Designing a minibinder against a lactoylglutathione lyase family enzyme

Target sequence: MATAPILGLSHLTFIVRDVDRTAHLFCEGLGAQEVYDSQGRNFSLSREKFVLLGGLWLAFMEGEPPAERTYRHVAFAVADEDLPVCEARLRALGAEVRPPRPRVEGEGQSLYFYDFDNHLFELHTGTLAQRLARYAQG

Starting binder sequence: QKLSKKEIGKIVKKYYAEVKAKKDAGELTPEVKRKFDKEAAKLFKKYGKNPHFKALYIKYMARIMLQ

Predicted starting complex, target first:
Amino acid sequence: MATAPILGLSHLTFIVRDVDRTAHLFCEGLGAQEVYDSQGRNFSLSREKFVLLGGLWLAFMEGEPPAERTYRHVAFAVADEDLPVCEARLRALGAEVRPPRPRVEGEGQSLYFYDFDNHLFELHTGTLAQRLARYAQG
Amino acid sequence: QKLSKKEIGKIVKKYYAEVKAKKDAGELTPEVKRKFDKEAAKLFKKYGKNPHFKALYIKYMARIMLQ
Repeated sequence: MATAPILGLSHLTFIVRDVDRTAHLFCEGLGAQEVYDSQGRNFSLSREKFVLLGGLWLAFMEGEPPAERTYRHVAFAVADEDLPVCEARLRALGAEVRPPRPRVEGEGQSLYFYDFDNHLFELHTGTLAQRLARYAQG
Repeated sequence: QKLSKKEIGKIVKKYYAEVKAKKDAGELTPEVKRKFDKEAAKLFKKYGKNPHFKALYIKYMARIMLQ
């Protein structure tokens, strides 16, 4: 196969009411590193902050977030041993951590949480290869 | 094997005091944070199913993170 034109994920953008609070949630709760703060400069549509989370570029832009919650979400990979610590930190920071779902062998574990602006996130310990292997067994 | 509430309190307060000392000194570098993350993971492996441990960890860490 020739190389595809899409090289991968560049970044994800989330519209939030308070970019400082959301960046703080990701940095203190999940170990992201803040790498940019617009501080009122107008290089984009509104004030924004960028963080790196496991090498992923997340952009938080000030604005009107979604009015409704849906199941649309982003899942971040996390090690099994780090999941409980992340949960405790998210709760300490005021994120809404959802009830745990039952563990299914071979699928890893998930923790779901909402930020302050109706965005749903998942922390997931499994891999695609694990999931496909589990599903192939029936 | 089950620890008393007092014993769990001592463990959480020790961890909190260590993190707070580094934060107050301006010494929570990424390397230091990673060391504390590893320590926290060990504590959660041992005590994470104990609701009292979890509640105390959340309480003390909120004091640090929500200043």

The target is a catechol 2,3-dioxygenase-like lactoylglutathione lyase family enzyme from Pseudomonadota. The 67-residue binder faces a mostly helical site, made up of target H24, E28, G29 and Q33 and much of the stretch from E81 to L93.

All structures and effects on binding here are computed by a structure prediction model, with nothing measured in a laboratory. Each mutant is made from the working design, the best binder so far, and its changes are dropped unless said to be kept.

Problem: Binder F44 rests on target P84, V85 and A88, while binder Y57 touches target A88 and hydrogen-bonds to R89. What follows from F to M at position 44 with Y to E at position 57?

Solution: Computed binding goes down sharply, and the model finds no reliable placement for the binder. Losing two aromatic rings probably weakens the nonpolar packing, though neither change can be blamed separately.

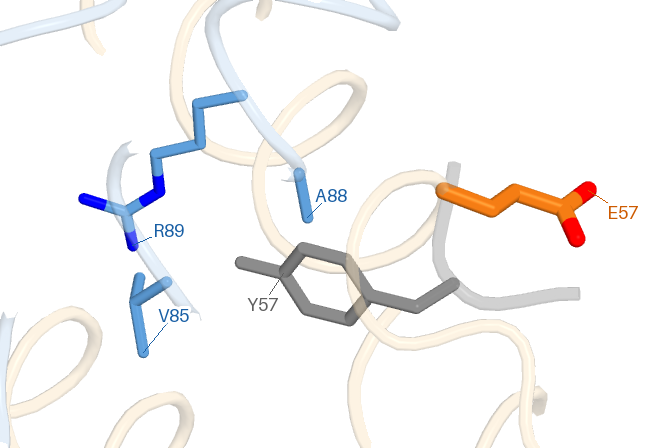
Y to E at position 57 beside target V85, A88 and R89, with the old side chain gray, the new one orange and target residues blue. The close-ups each come from a single predicted structure, whose polar contacts are dashed; a bond that most other predictions lack is treated as absent in the text.

Problem: Binder K33 forms a salt bridge with target E28. What does K to N at position 33 do?

Solution: The mutant is far less likely to bind, by the model, and its pose is uncertain. Short, neutral asparagine presumably cannot replace the charge pair.

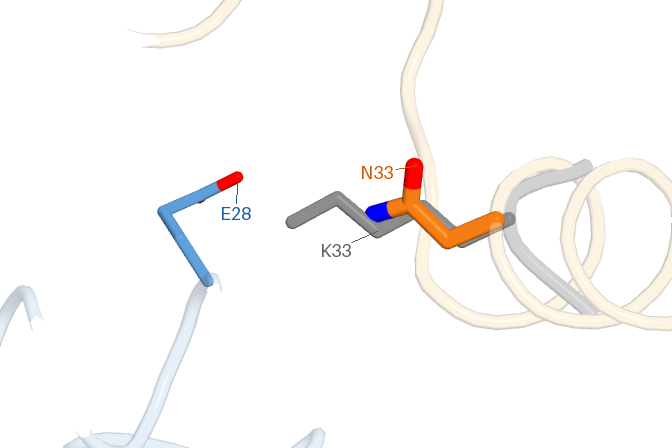
K to N at position 33, with target E28.

Problem: Y15, on the binder's first helix, only grazes target R89. How does Y to R at position 15 fare?

Solution: It is predicted to be very damaging, with no dependable complex. So light a contact hardly explains this, although the added positive charge may repel target R89.

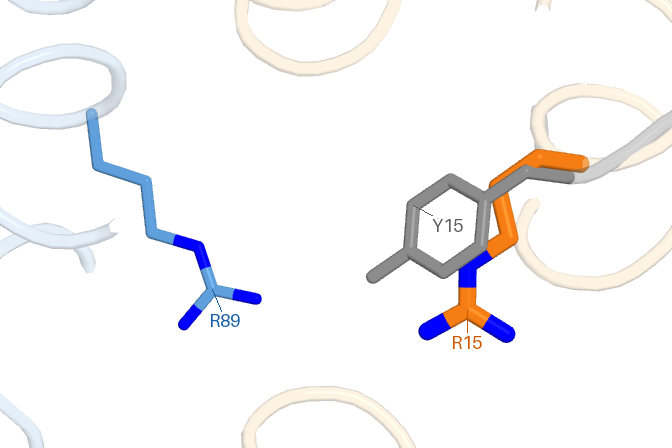
Y to R at position 15, with target R89.

Problem: I58, on the binder's third helix, lies against target A88, R91 and A92. What about I to R at position 58?

Solution: Computed binding goes down steeply, leaving no trustworthy pose. A long, positive side chain probably fits poorly against two alanines and another arginine.

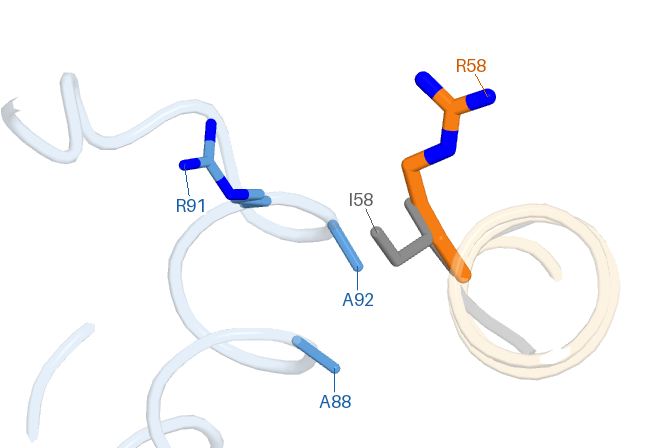
I to R at position 58, with target A88, R91 and A92.

Problem: D37, on the binder's second helix, makes a salt bridge with target R89. What comes of D to E at position 37?

Solution: The mutant is far inferior by the score and cannot be placed with confidence. The charge is unchanged, so glutamate's extra length or flexibility may be responsible.

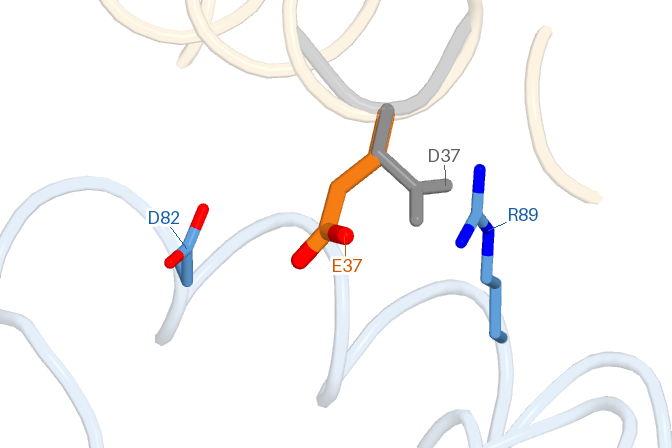
D to E at position 37, with target D82 and R89.

Problem: Binder F44 covers target P84, V85 and A88. What happens with F to L at position 44?

Solution: The change is predicted to be very harmful, and no clear binding mode emerges. Leucine is also nonpolar, which suggests that this patch needs the breadth of the ring.

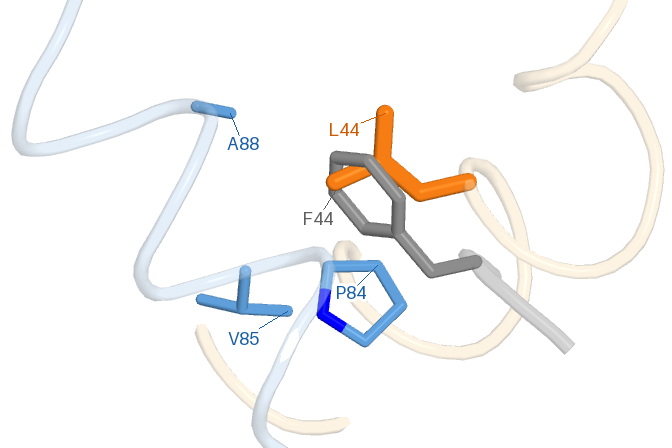
F to L at position 44, with target P84, V85 and A88.

Problem: Binder M65 touches target E28, R89 and L93 and has a backbone hydrogen bond to target H24. How does M to I at position 65 compare?

Solution: Computed binding goes down a long way, with the pose unresolved. Isoleucine branches next to the backbone, which may crowd the site or strain the helix.

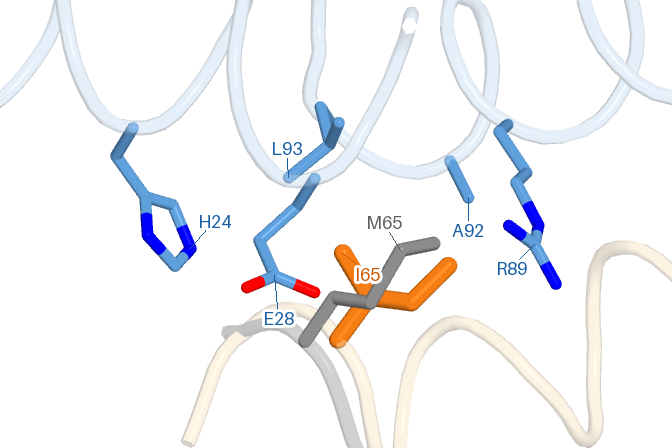
M to I at position 65, with target H24, E28, R89, A92 and L93.

Problem: With binder M65 still lying on target E28, R89 and L93, what does M to G at position 65 do?

Solution: This mutant is much less likely to bind, by the model, which offers no convincing complex. Glycine has no side chain to pack and probably loosens the helix.

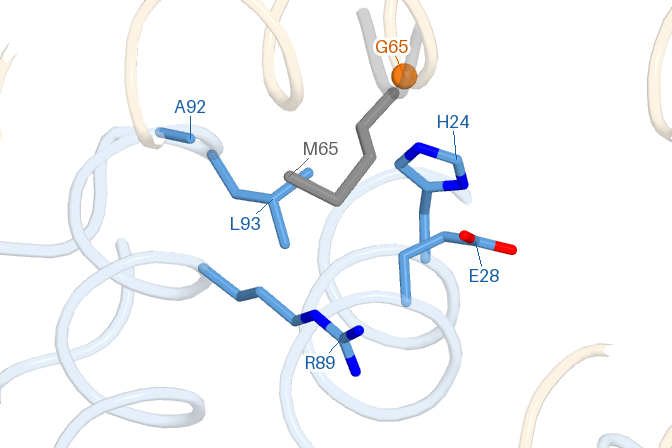
M to G at position 65, with target H24, E28, R89, A92 and L93.

Problem: Binder A41 just reaches target E81 and D82, and binder L66 leans on target L93. What follows from A to H at position 41 with L to I at position 66?

Solution: The pair is inferior by the score. Binder H41 hydrogen-bonds to target D82 and contacts V85, but binder I66 only skims target A92 and L93. Binder K54 pairs with target E87 while nearing the like-charged R91. Looser contact at position 66 may outweigh the gains, but the changes are not tested apart.

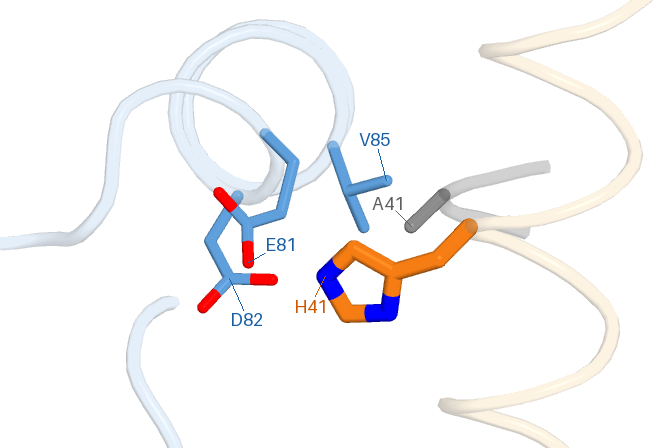
A to H at position 41, with target E81, D82 and V85.

Problem: Binder D37 pairs with target R89. What is the effect of D to H at position 37?

Solution: Computed binding goes down, and the binder's placement is doubtful. Mostly neutral histidine probably gives up the salt bridge without enough in return.

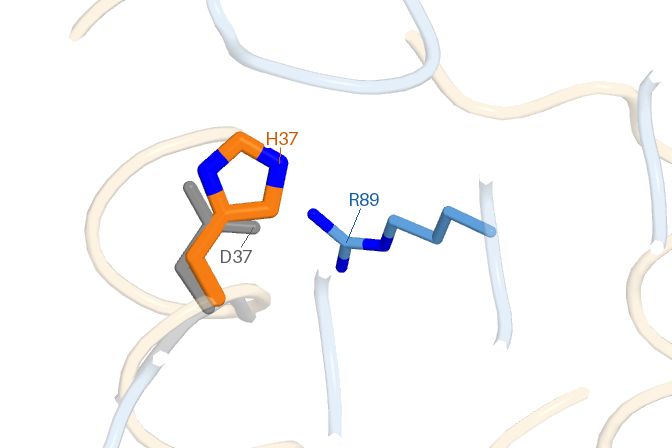
D to H at position 37, with target R89.

Problem: Starting from the same salt bridge to target R89, how does D to F at position 37 fare?

Solution: It is predicted to be highly damaging, with no settled pose. In this sequence, the ring apparently fails to make up for the lost charge pair.

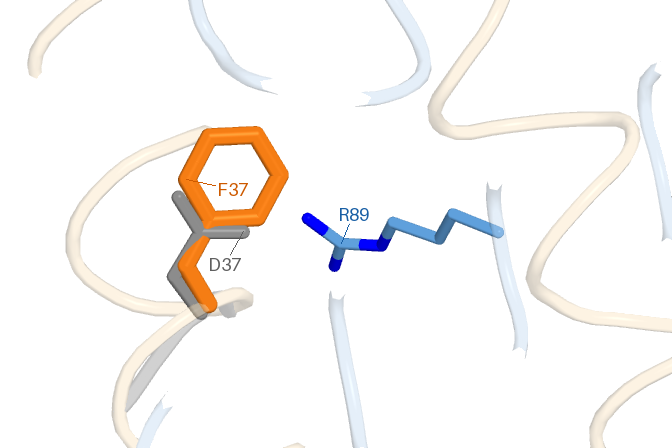
D to F at position 37, with target R89.

Problem: Binder M65 meets target H24, E28, R89 and L93. What about M to L at position 65?

Solution: Computed binding goes up, and the change is kept. Binder L65 retains the backbone hydrogen bond to target H24 and the packing against R89 and L93, though not E28. Binder K54 gains a salt bridge to target E87, close to the positive R91, and binder Y57 loses its hydrogen bond to target R89. Leucine may fit because it favors helices and branches farther out than isoleucine.

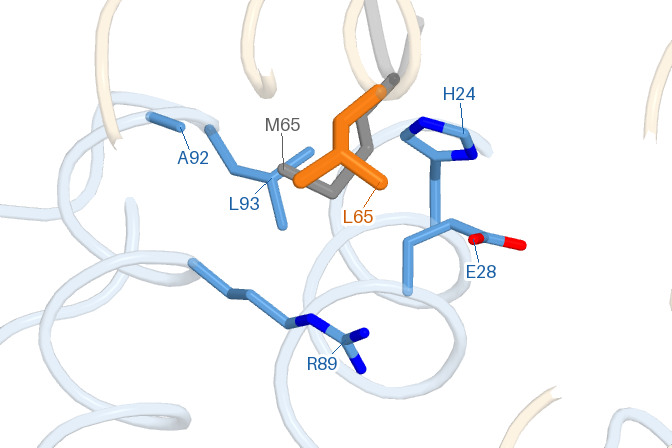
M to L at position 65, with target H24, E28, R89, A92 and L93.

Problem: In the working design with L65, binder D37 still pairs with target R89. What does D to F at position 37 do here?

Solution: The mutant is far inferior by the score and has no reliable pose. The missing salt bridge again seems to go uncompensated.

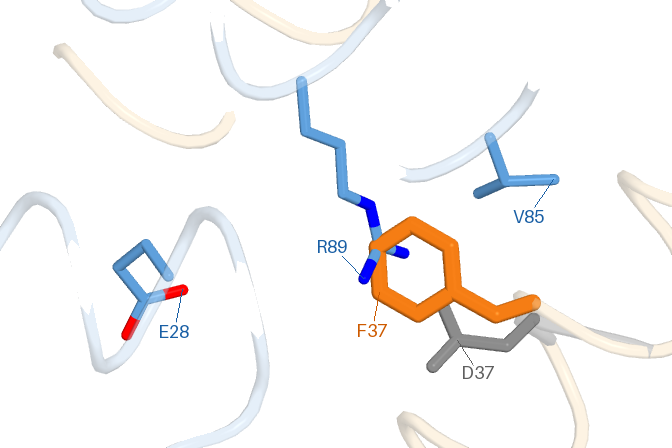
D to F at position 37, with target E28, V85 and R89.

Problem: Binder A40 touches target V85, and binder L65 meets target H24, R89 and L93. What comes of A to Y at position 40 with L to Y at position 65?

Solution: Together they are predicted to be harmful. Binder Y65 keeps the backbone bond, contacts target E28, R89, A92 and L93, and hydrogen-bonds to R89. Binder Y40 covers target P84, V85 and A88, while binder F44 loses the latter two. Y40 may be displacing a useful ring, though either change could be at fault.

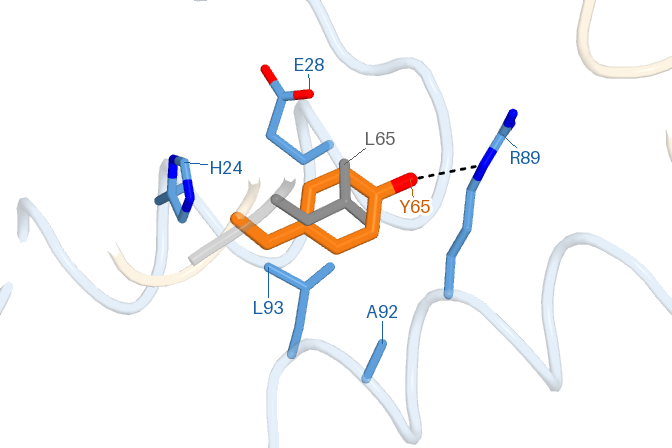
L to Y at position 65, with target H24, E28, R89, A92 and L93.

Problem: Binder L66 sits against target L93. How does L to N at position 66 compare?

Solution: The mutant is more likely to bind, by the model, and becomes the working design. Binder N66 hydrogen-bonds to the backbone of target A92. An amide probably suits the exposed backbone near the end of that target helix.

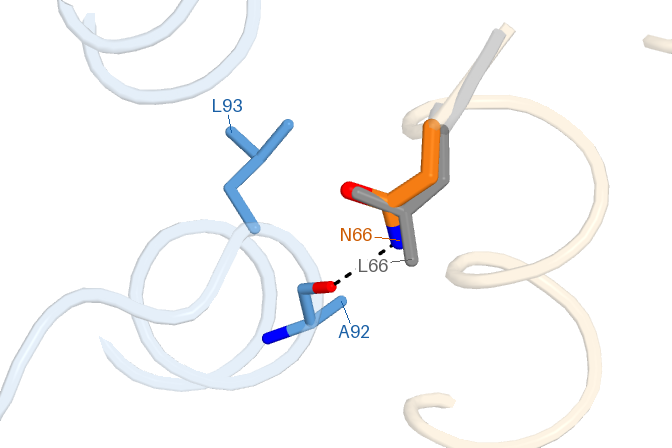
L to N at position 66, with target A92 and L93.

Problem: The binder now carries L65 and N66, with its D37 bridging to target R89. What happens with D to F at position 37?

Solution: Computed binding goes down sharply. The binder adopts a different pose, with its F37 against target G54, suggesting that the salt bridge helps to locate this version of the binder.

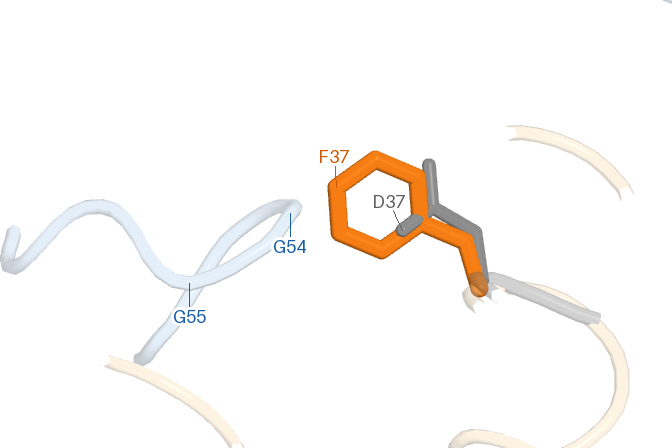
D to F at position 37, with target G54 and G55.

Problem: In the current working design, binder Y57 lies on target A88 and again hydrogen-bonds to R89. What does Y to R at position 57 do?

Solution: It is predicted to be severely damaging, and the model cannot settle on a complex. Arginine probably loses the ring's packing and may also repel target R89.

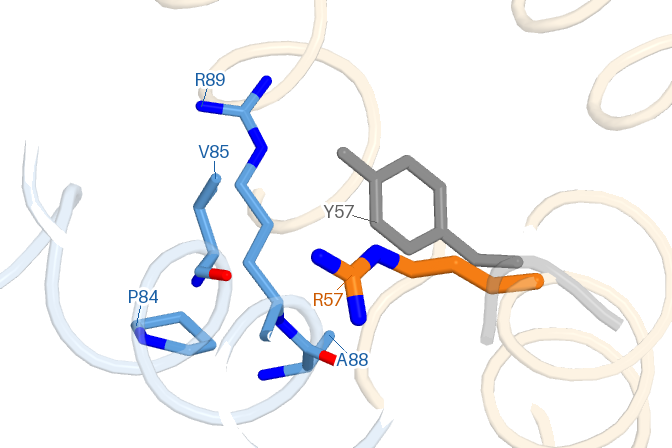
Y to R at position 57, with target P84, V85, A88 and R89.

Problem: V19, on the binder's first helix, has no consistent contact with the target. What about V to Y at position 19?

Solution: The change is predicted to be helpful and is kept. Binder Y19 brushes target E28, binder L65 shifts its packing from target R89 to E28, and binder K54 leaves both target E87 and R91. The direct contact is too light to explain the gain, which may reflect a small adjustment in how the binder sits.

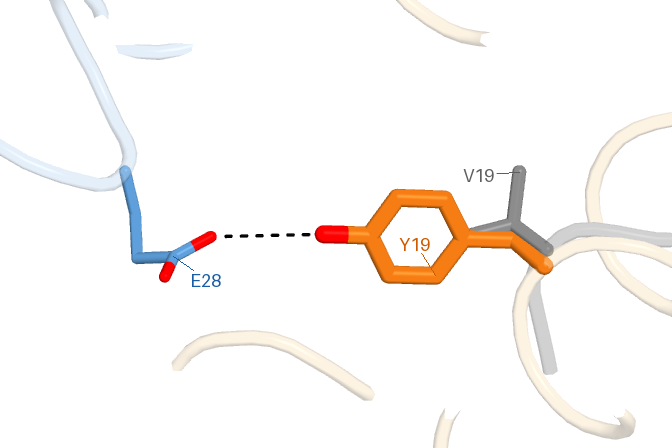
V to Y at position 19, with target E28.

Problem: Binder D37 pairs with target R89, while binder I64 makes no lasting target contact. What follows from D to F at position 37 with I to L at position 64?

Solution: Computed binding goes up, and both changes are kept. Binder F37 nestles against target D82, V85, C86 and R89, and binder K38 gains a salt bridge to target D82. Binder L64 still has no regular partner on the target. The new packing and charge pair plausibly replace the old salt bridge. Since F37 fares badly in earlier sequences, it may depend on binder Y19, L64 or both, and neither new change earns the credit alone.

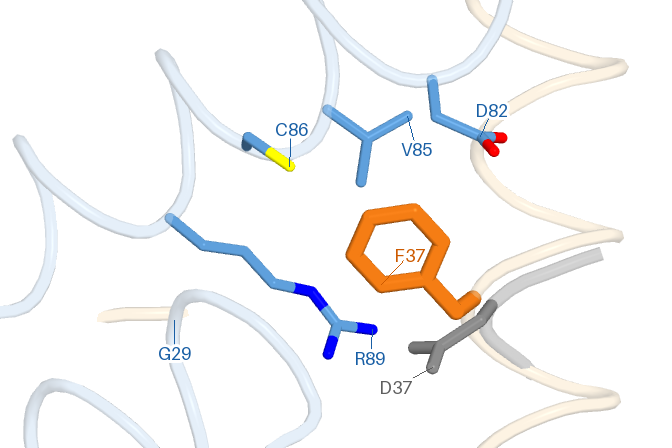
D to F at position 37, with target G29, D82, V85, C86 and R89.

The best design overall carries Y19, F37, L64, L65 and N66. It is far superior to the start by the score, and its interface is predicted with confidence.

Final binder sequence: QKLSKKEIGKIVKKYYAEYKAKKDAGELTPEVKRKFFKEAAKLFKKYGKNPHFKALYIKYMARLLNQ

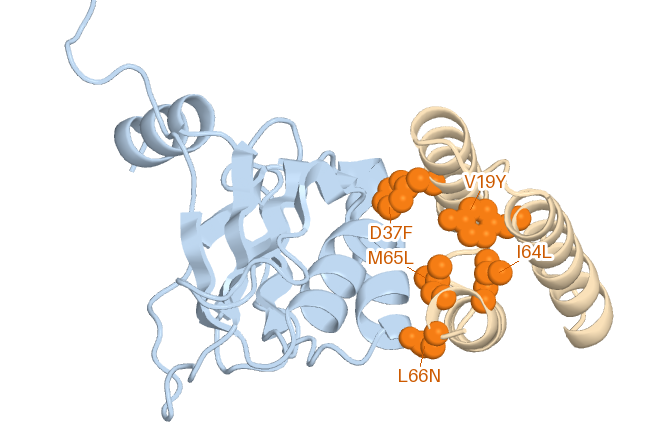
The whole final complex, with the target pale blue, the binder pale orange and side chains that differ from the start as orange spheres.

The predictions favor a binder that lays nonpolar side chains along the target helix from P84 to L93. That means aromatic rings at binder positions 44 and 57, isoleucine at 58, and alanines at 40 and 62, although 62 is never varied. Position 65 does best with leucine, which meets target H24, E28 and L93. Position 37 takes either aspartate, to pair with target R89, or phenylalanine, which is favored only alongside binder Y19 and L64.

Around this core, the favored design has polar partners: binder K33 for target E28, binder K38 for target D82, binder Y15 and Y57 for target R89, and binder N66 for the backbone of target A92. The predictions argue against arginine at binder positions 15, 57 and 58, all near target arginines. They also disfavor asparagine at 33, glutamate or histidine at 37, leucine at 44, isoleucine or glycine at 65, and tyrosines placed together at 40 and 65.